Designing a minibinder against a Bacillaceae anti-sigma factor antagonist

We start with a 79-residue minibinder that lays its second and third helices across a mostly helical face of its target, an anti-sigma factor antagonist from Bacillaceae.

Here is the starting design: PNFEEFVAELNELLEYARTANPDEEEMKDIYRYAAGEALDYMERSNYSEEEKLEYAKELAWIMMQFFQVLRAVLRAKNQ

And here is the target: MIQLSYSISGEHIVIQLSGDLDIESTELIEQELIPMLEKYQSIRLDFEKVLFVDSSGIGILMFLVQTLQEQNKEITICNVTAEVMEVLKLLQIPEILGESIFA

This is the structural model for those sequences.
Amino acid sequence: MIQLSYSISGEHIVIQLSGDLDIESTELIEQELIPMLEKYQSIRLDFEKVLFVDSSGIGILMFLVQTLQEQNKEITICNVTAEVMEVLKLLQIPEILGESIFA
Amino acid sequence: PNFEEFVAELNELLEYARTANPDEEEMKDIYRYAAGEALDYMERSNYSEEEKLEYAKELAWIMMQFFQVLRAVLRAKNQ
């Protein structure tokens, strides 16, 4: 189960995700996180405490990033562990989303 | 299967998802299965790096379509 916390600085928000990004994360991402992010123009997702991402979680991450980009928002992802990054690279996620997103 | 055959299999499953009115648990299972199969396919593939990127983009687009069906199921439940 994934949990979130956040800190706000003006029009910027940093979201810290904690736990596992998987199918059970879908409702939190769609029903809580995305609606909250609508009022910010700059978003940083902090993955330091994301321990596990499975194949379903990759799809949820892609949906989240693409949704925010379609809204013309600036989004970056930081502190991705080597283990999680290895999973993302199997589906070329950094290349698909843009490597500059992964700071 | 080659990439075109694999995509055809995923699209058949997507068409089932769009027409069979799966409930929440079934649609979560379908999405999890399709996402898992896409990851496994790319992990086992021997395509060039250029081909892998091209195919990963197509798979990502297909997976977004599966996710849209899941979203619709979740939204219908919450109404």

On binder helix 2, Y31 rests against target I23 and S56, A35 and G36 sit close to target S55, and L39 reaches target L90 and L91. On helix 3, F67 nestles among target T26, I60 and F63, while R71 and R75 form salt bridges with target E30. Every structure and binding effect here comes from computation, and none from experiment. Each round makes one or more swaps in the baseline, the best binder so far.

In our computational screen, Y31W+A35Q is predicted to weaken binding sharply. The binder no longer has a reliable placement. Both swaps add bulk near target S55 and S56, so crowding is plausible, but we cannot say which is responsible. The baseline stays.

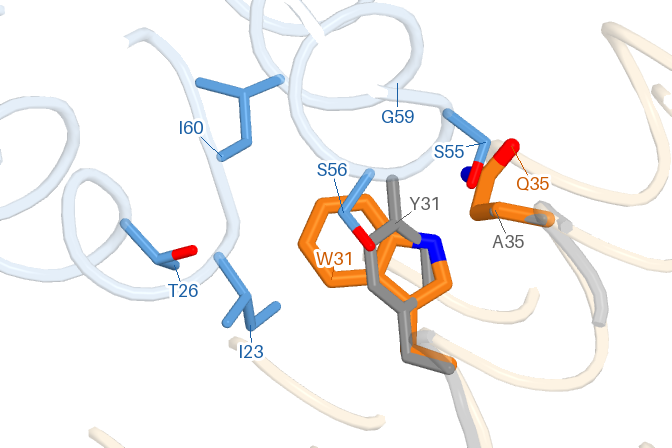
Y31W+A35Q near target I23, S55 and S56, with old side chains gray, new ones orange and target residues blue. Dashes in these pictures mark polar contacts in a single prediction; the text goes by what most predictions agree on, which may be fewer bonds.

Next comes A35S, and predicted affinity improves greatly. Alanine simply touches target S55; serine keeps that contact and adds a hydrogen bond. Binder A56 and M63 also gain contact with target L91. A small hydroxyl seems well suited to this tight, polar spot. We carry A35S forward.

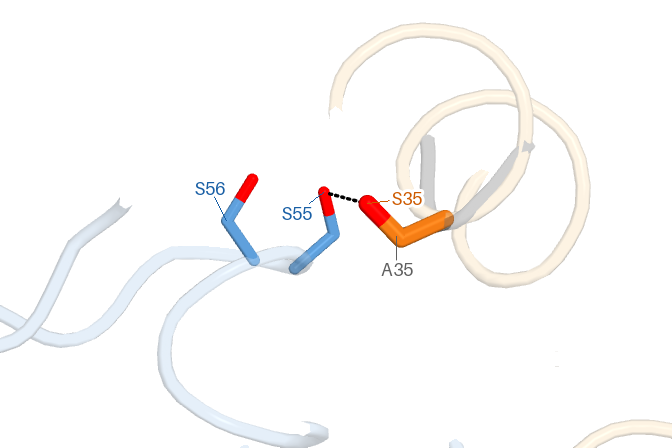
A35S beside target S55 and S56.

As a result of F67N, modelled affinity falls steeply. Phenylalanine lies against target T26, I60 and F63, whereas the variant finds no dependable fit. A short, polar amide is probably a poor substitute on this largely greasy surface.

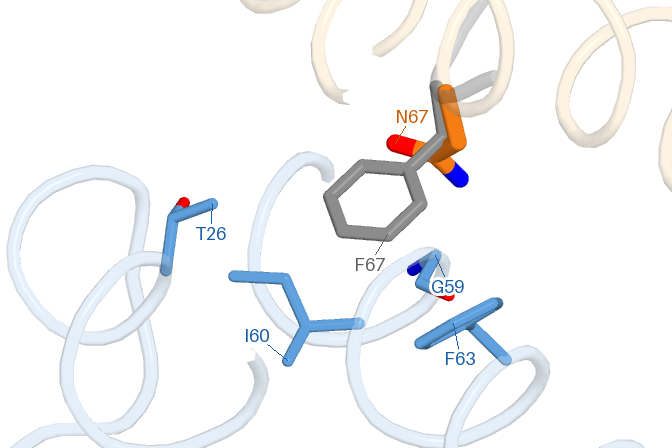
F67N near target T26, I60 and F63, with the variant overlaid on the baseline pose.

A56Y+F67T appears, in the model, to impair binding severely. Binder A56 had touched target L91 and Q92, and now the whole placement is uncertain. Tyrosine may crowd that edge, and threonine may underfill the space left by the F67 ring; the pair cannot separate these effects.

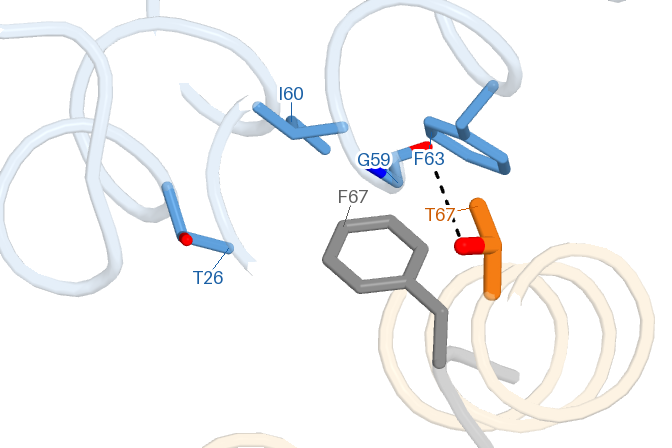
F67T among target T26, G59, I60 and F63.

G36E+F67E is predicted to weaken binding greatly, leaving no convincing arrangement. Binder G36 had been near enough to target S55 for a backbone hydrogen bond, so a long side chain may not fit there. The other glutamate would bring charge to target I60 and F63, which is likely costly.

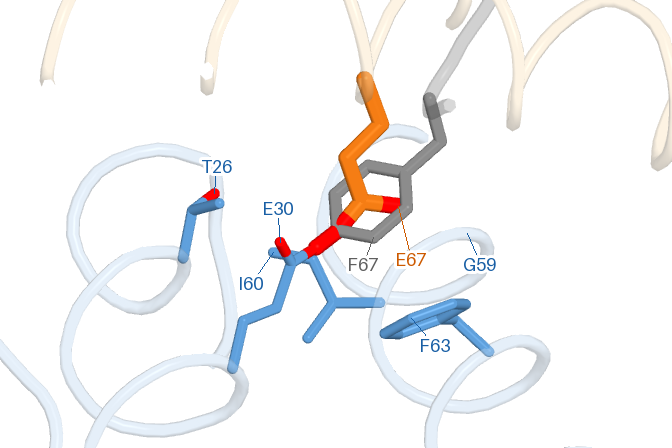
F67E near target T26, E30, I60 and F63.

We turn to A56S+L74Y, and computed affinity improves. Binder L74 touched only target E27; tyrosine spreads across target T26, E27 and E30 and hydrogen-bonds to T26. The binder's new S56 keeps target L91 but lets go of Q92, and binder Y31 gains a hydrogen bond to the backbone of target I60. The tyrosine's reach is an appealing explanation, though this round does not isolate it. Both swaps join the baseline.

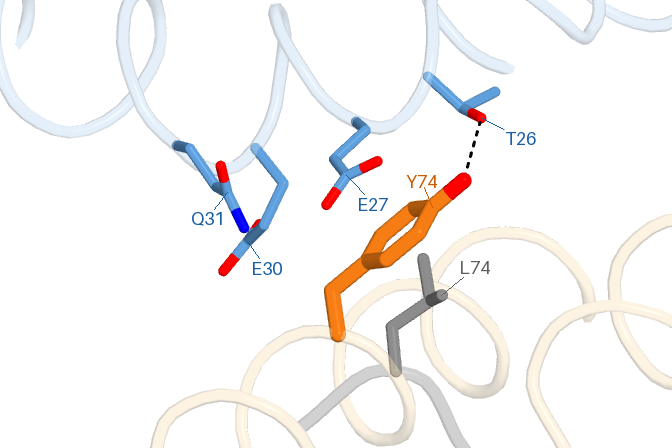
L74Y beside target T26, E27, E30 and Q31.

With M63L+Y74L, predicted affinity decreases. Binder M63 had reached target S55, I58 and L91, while the shorter, branched leucine only grazes L91. At binder position 74, leucine still meets target T26 and E27 but gives up E30 and the hydrogen bond. Either loss could matter, and we keep neither swap.

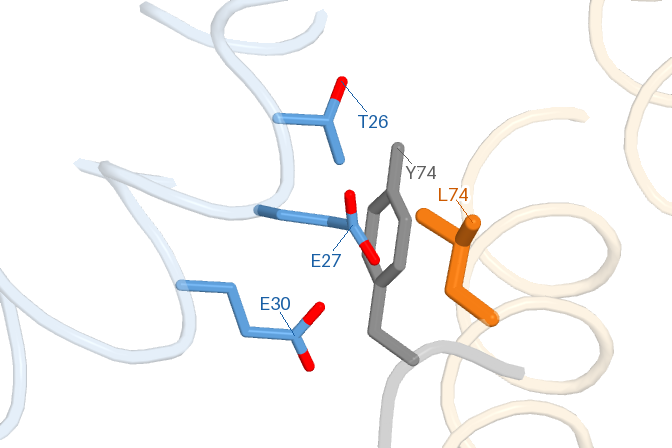
Y74L beside target T26, E27 and E30.

S35Y appears to impair modelled binding drastically. In the baseline, binder S35 hydrogen-bonds to both target S55 and S56; with tyrosine, no trustworthy complex emerges. The hydroxyl survives, but on a large ring that presumably cannot fit where serine does.

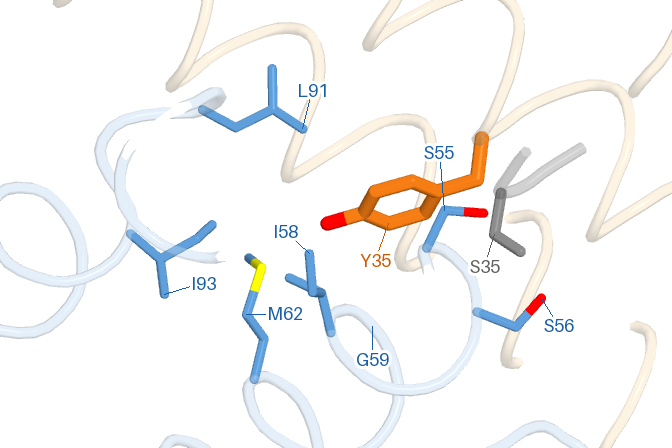
S35Y near target S55, S56, I58, M62 and L91.

Our screen predicts that Y31A weakens binding substantially. The tyrosine had leaned on target I23 and S56 and hydrogen-bonded to the backbone of target S56 and I60. Alanine hardly reaches the surface, and binder S35 loses its hydrogen bonds too. That suggests Y31 also holds its neighbour in position.

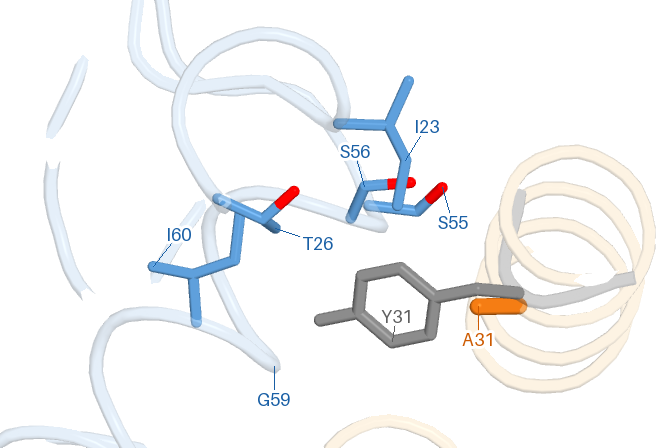
Y31A near target I23, S56 and I60.

Now take K57I+F67L: expected affinity is much worse. The binder sits differently, with L67 against target F52, E83 and V87, away from the phenylalanine's patch. Binder position 57 trades target I96 for a glancing contact with L91. Hydrophobicity alone may be insufficient at position 67, although the second swap clouds that reading.

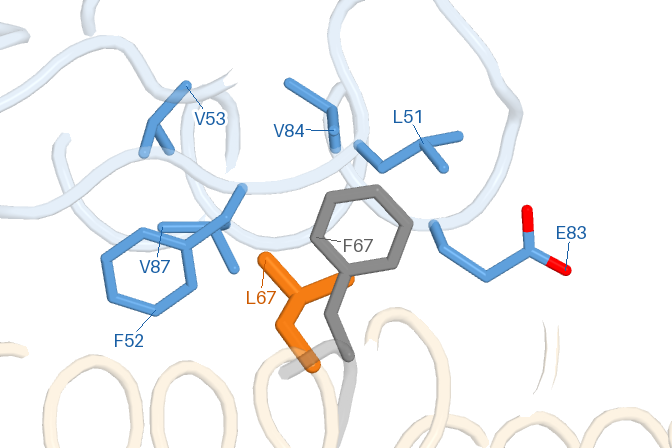
F67L near target F52, E83 and V87, with the baseline binder overlaid on the variant's pose.

After W61S+Y74L, predicted affinity roughly holds. Binder position 61 makes no lasting contact with either side chain. Leucine at 74 retains only target E27, while binder K28 gains a salt bridge to that same glutamate. This might offset the missing tyrosine, but the contacts do not settle it. The baseline is unchanged.

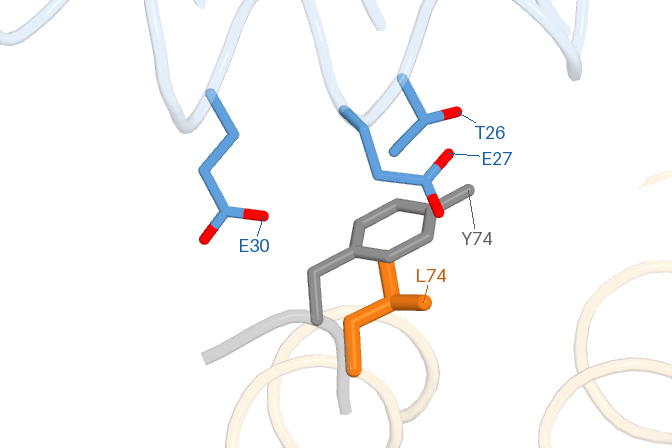
Y74L with target T26, E27 and E30.

E43A appears to improve binding in the model. Binder E43 had pressed against target L90, which alanine scarcely brushes, and far away binder N78 gains a hydrogen bond to target Q31. Removing a charge beside a hydrophobic residue may help, though the local contacts alone do not explain the gain. We carry E43A forward.

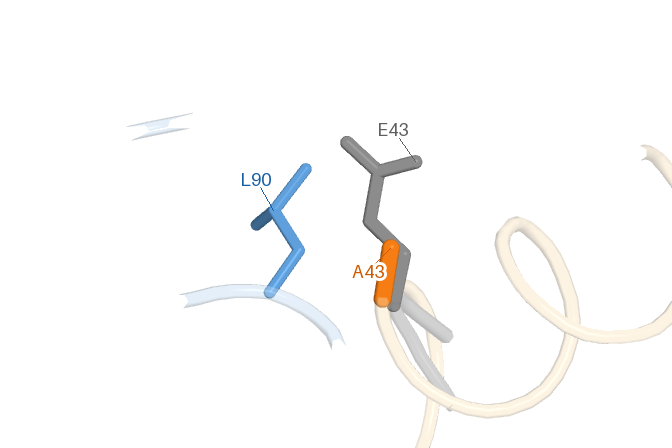
E43A beside target L90.

L70F is predicted to weaken binding. Leucine touches target T26, and phenylalanine adds target I23. Yet binder R32 loses its own contact with I23, and binder Y31 loses its hydrogen bond to the target I60 backbone. The larger ring may be disturbing how helix 2 sits.

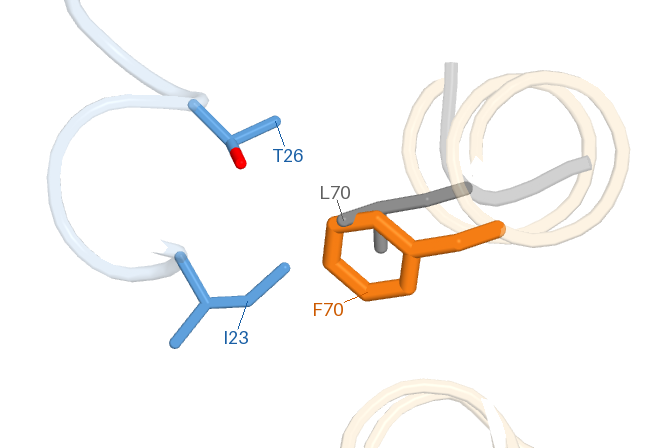
L70F beside target I23 and T26.

For S35N+R71P, computed affinity worsens dramatically, and the binder has no clear position on the target. Asparagine may be too large for the serine's place at target S55 and S56. Proline removes an arginine that salt-bridged target E30 and lay against I34 and F63, and it may also distort helix 3. We cannot divide the blame.

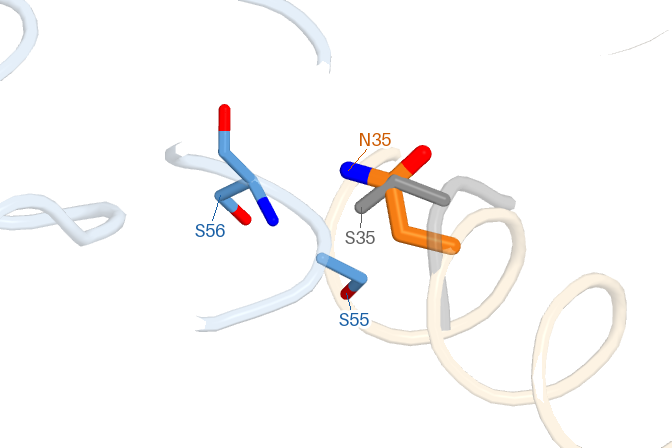
S35N near target S55 and S56, with the variant overlaid on the baseline pose.

As a result of Y31H+A60Y, predicted affinity drops a long way. Histidine stays against target I23 and S56 but lacks tyrosine's bonds to the target backbone, and binder S35 loses hydrogen bonds as well. Binder Y60 keeps alanine's contact with target M62, adding hydrogen bonds to its backbone and to target Q66. These additions apparently fail to make up for the disruption on helix 2, whichever swap causes it.

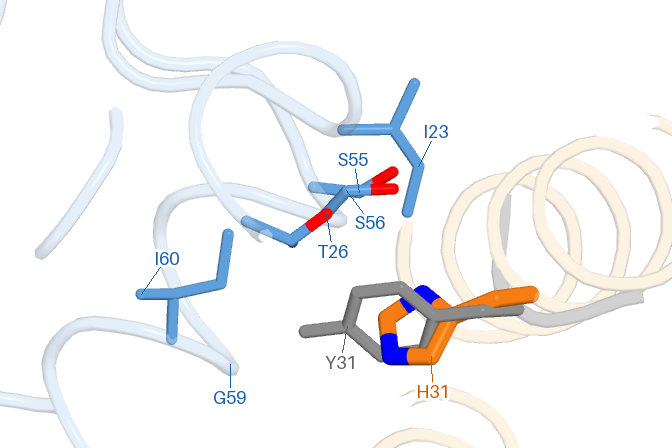
Y31H near target I23, T26, S56 and I60.

K52I+Y74H appears to impair computed binding heavily. Isoleucine settles against target Q92, which the lysine only skimmed. Histidine keeps contact with target T26 but loses the hydrogen bond, along with target E27 and E30. The smaller ring may lack reach, although K52I could share responsibility.

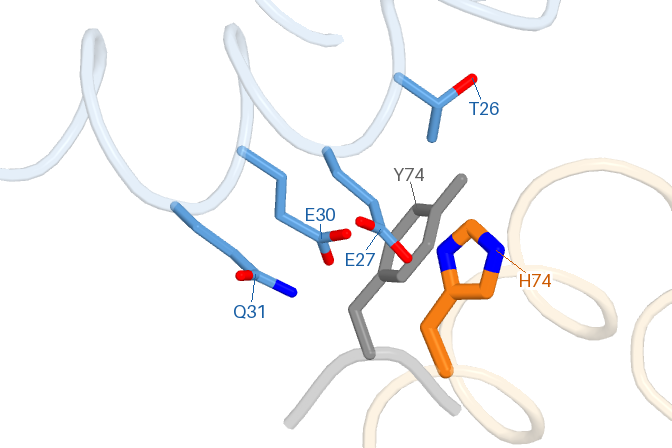
Y74H beside target T26, E27, E30 and Q31.

In our screen, Y74L alone is predicted to weaken binding. Leucine makes only faint contact with target T26 and E27 and has no hydroxyl to offer. Here the tyrosine's contribution is isolated, though the even result alongside W61S suggests that its value depends on context.

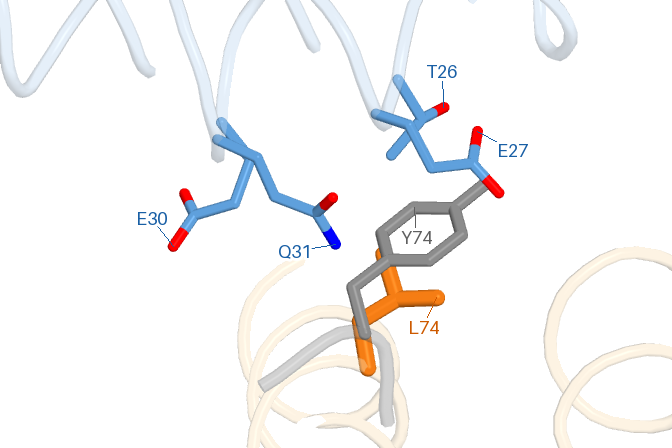
Y74L near target T26, E27, E30 and Q31.

We move to Y31I, and modelled affinity worsens. Isoleucine holds on to target I23 but loses target T26, S56 and the backbone hydrogen bonds, while binder M63 slips off target S55, I58 and L91. The remaining hydrophobic contact may explain why the penalty is milder than alanine's was on an earlier baseline.

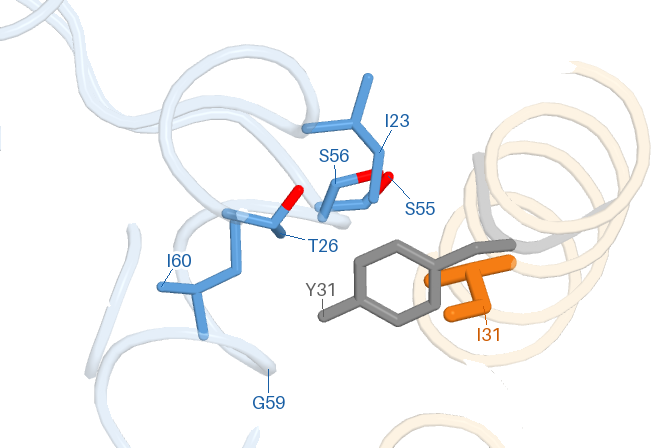
Y31I near target I23, T26, S56 and I60.

With Y74N, expected affinity decreases. Asparagine only just reaches target T26 and E30, and the hydrogen bond to T26 is gone. Polarity without tyrosine's length and broad ring seems insufficient, so the baseline stands.

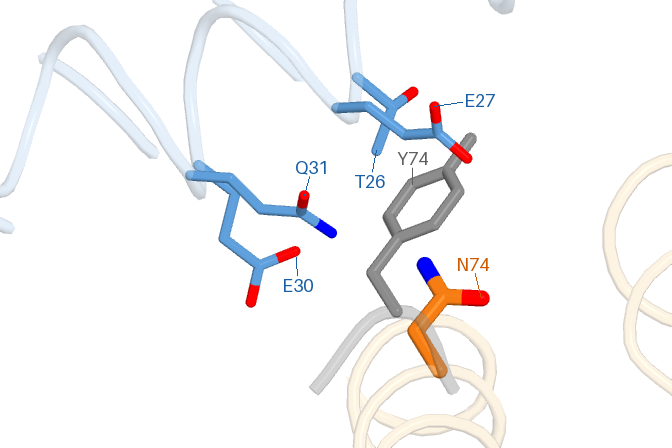
Y74N beside target T26, E27, E30 and Q31.

The best design overall carries A35S+E43A+A56S+L74Y. It is predicted to bind far better than the start, with a confidently modelled interface.

Here is its sequence: PNFEEFVAELNELLEYARTANPDEEEMKDIYRYASGEALDYMARSNYSEEEKLEYSKELAWIMMQFFQVLRAVYRAKNQ

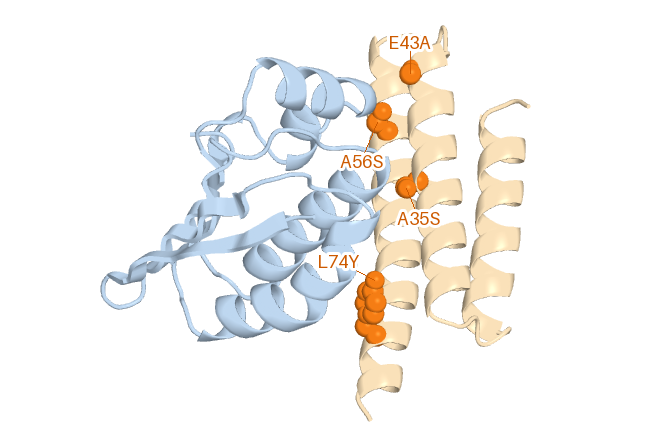
The whole final complex, with the target pale blue, the binder pale orange and side chains that differ from the start as orange spheres.

So what does this target want? On binder helix 2, the predictions favor tyrosine at 31, covering target I23 and bonding to the backbone of target S56 and I60, and a small, hydrogen-bonding serine at 35, facing target S55 and S56. They prefer alanine to glutamate at 43, beside target L90. On helix 3, they favor phenylalanine at 67 for the hydrophobic patch around target I60 and F63, and tyrosine at 74 to span target T26, E27 and E30. Binder G36, M63 and the salt-bridging R71 look worth keeping, although they changed only in paired swaps, and the separate value of binder S56 is unknown.

The predictions argue against bulk at binder positions 35 and 70, polar or charged side chains at 67, and shorter replacements for either tyrosine. They also warn against gaining a local contact at the expense of the hydrogen bonds made by binder Y31 and S35.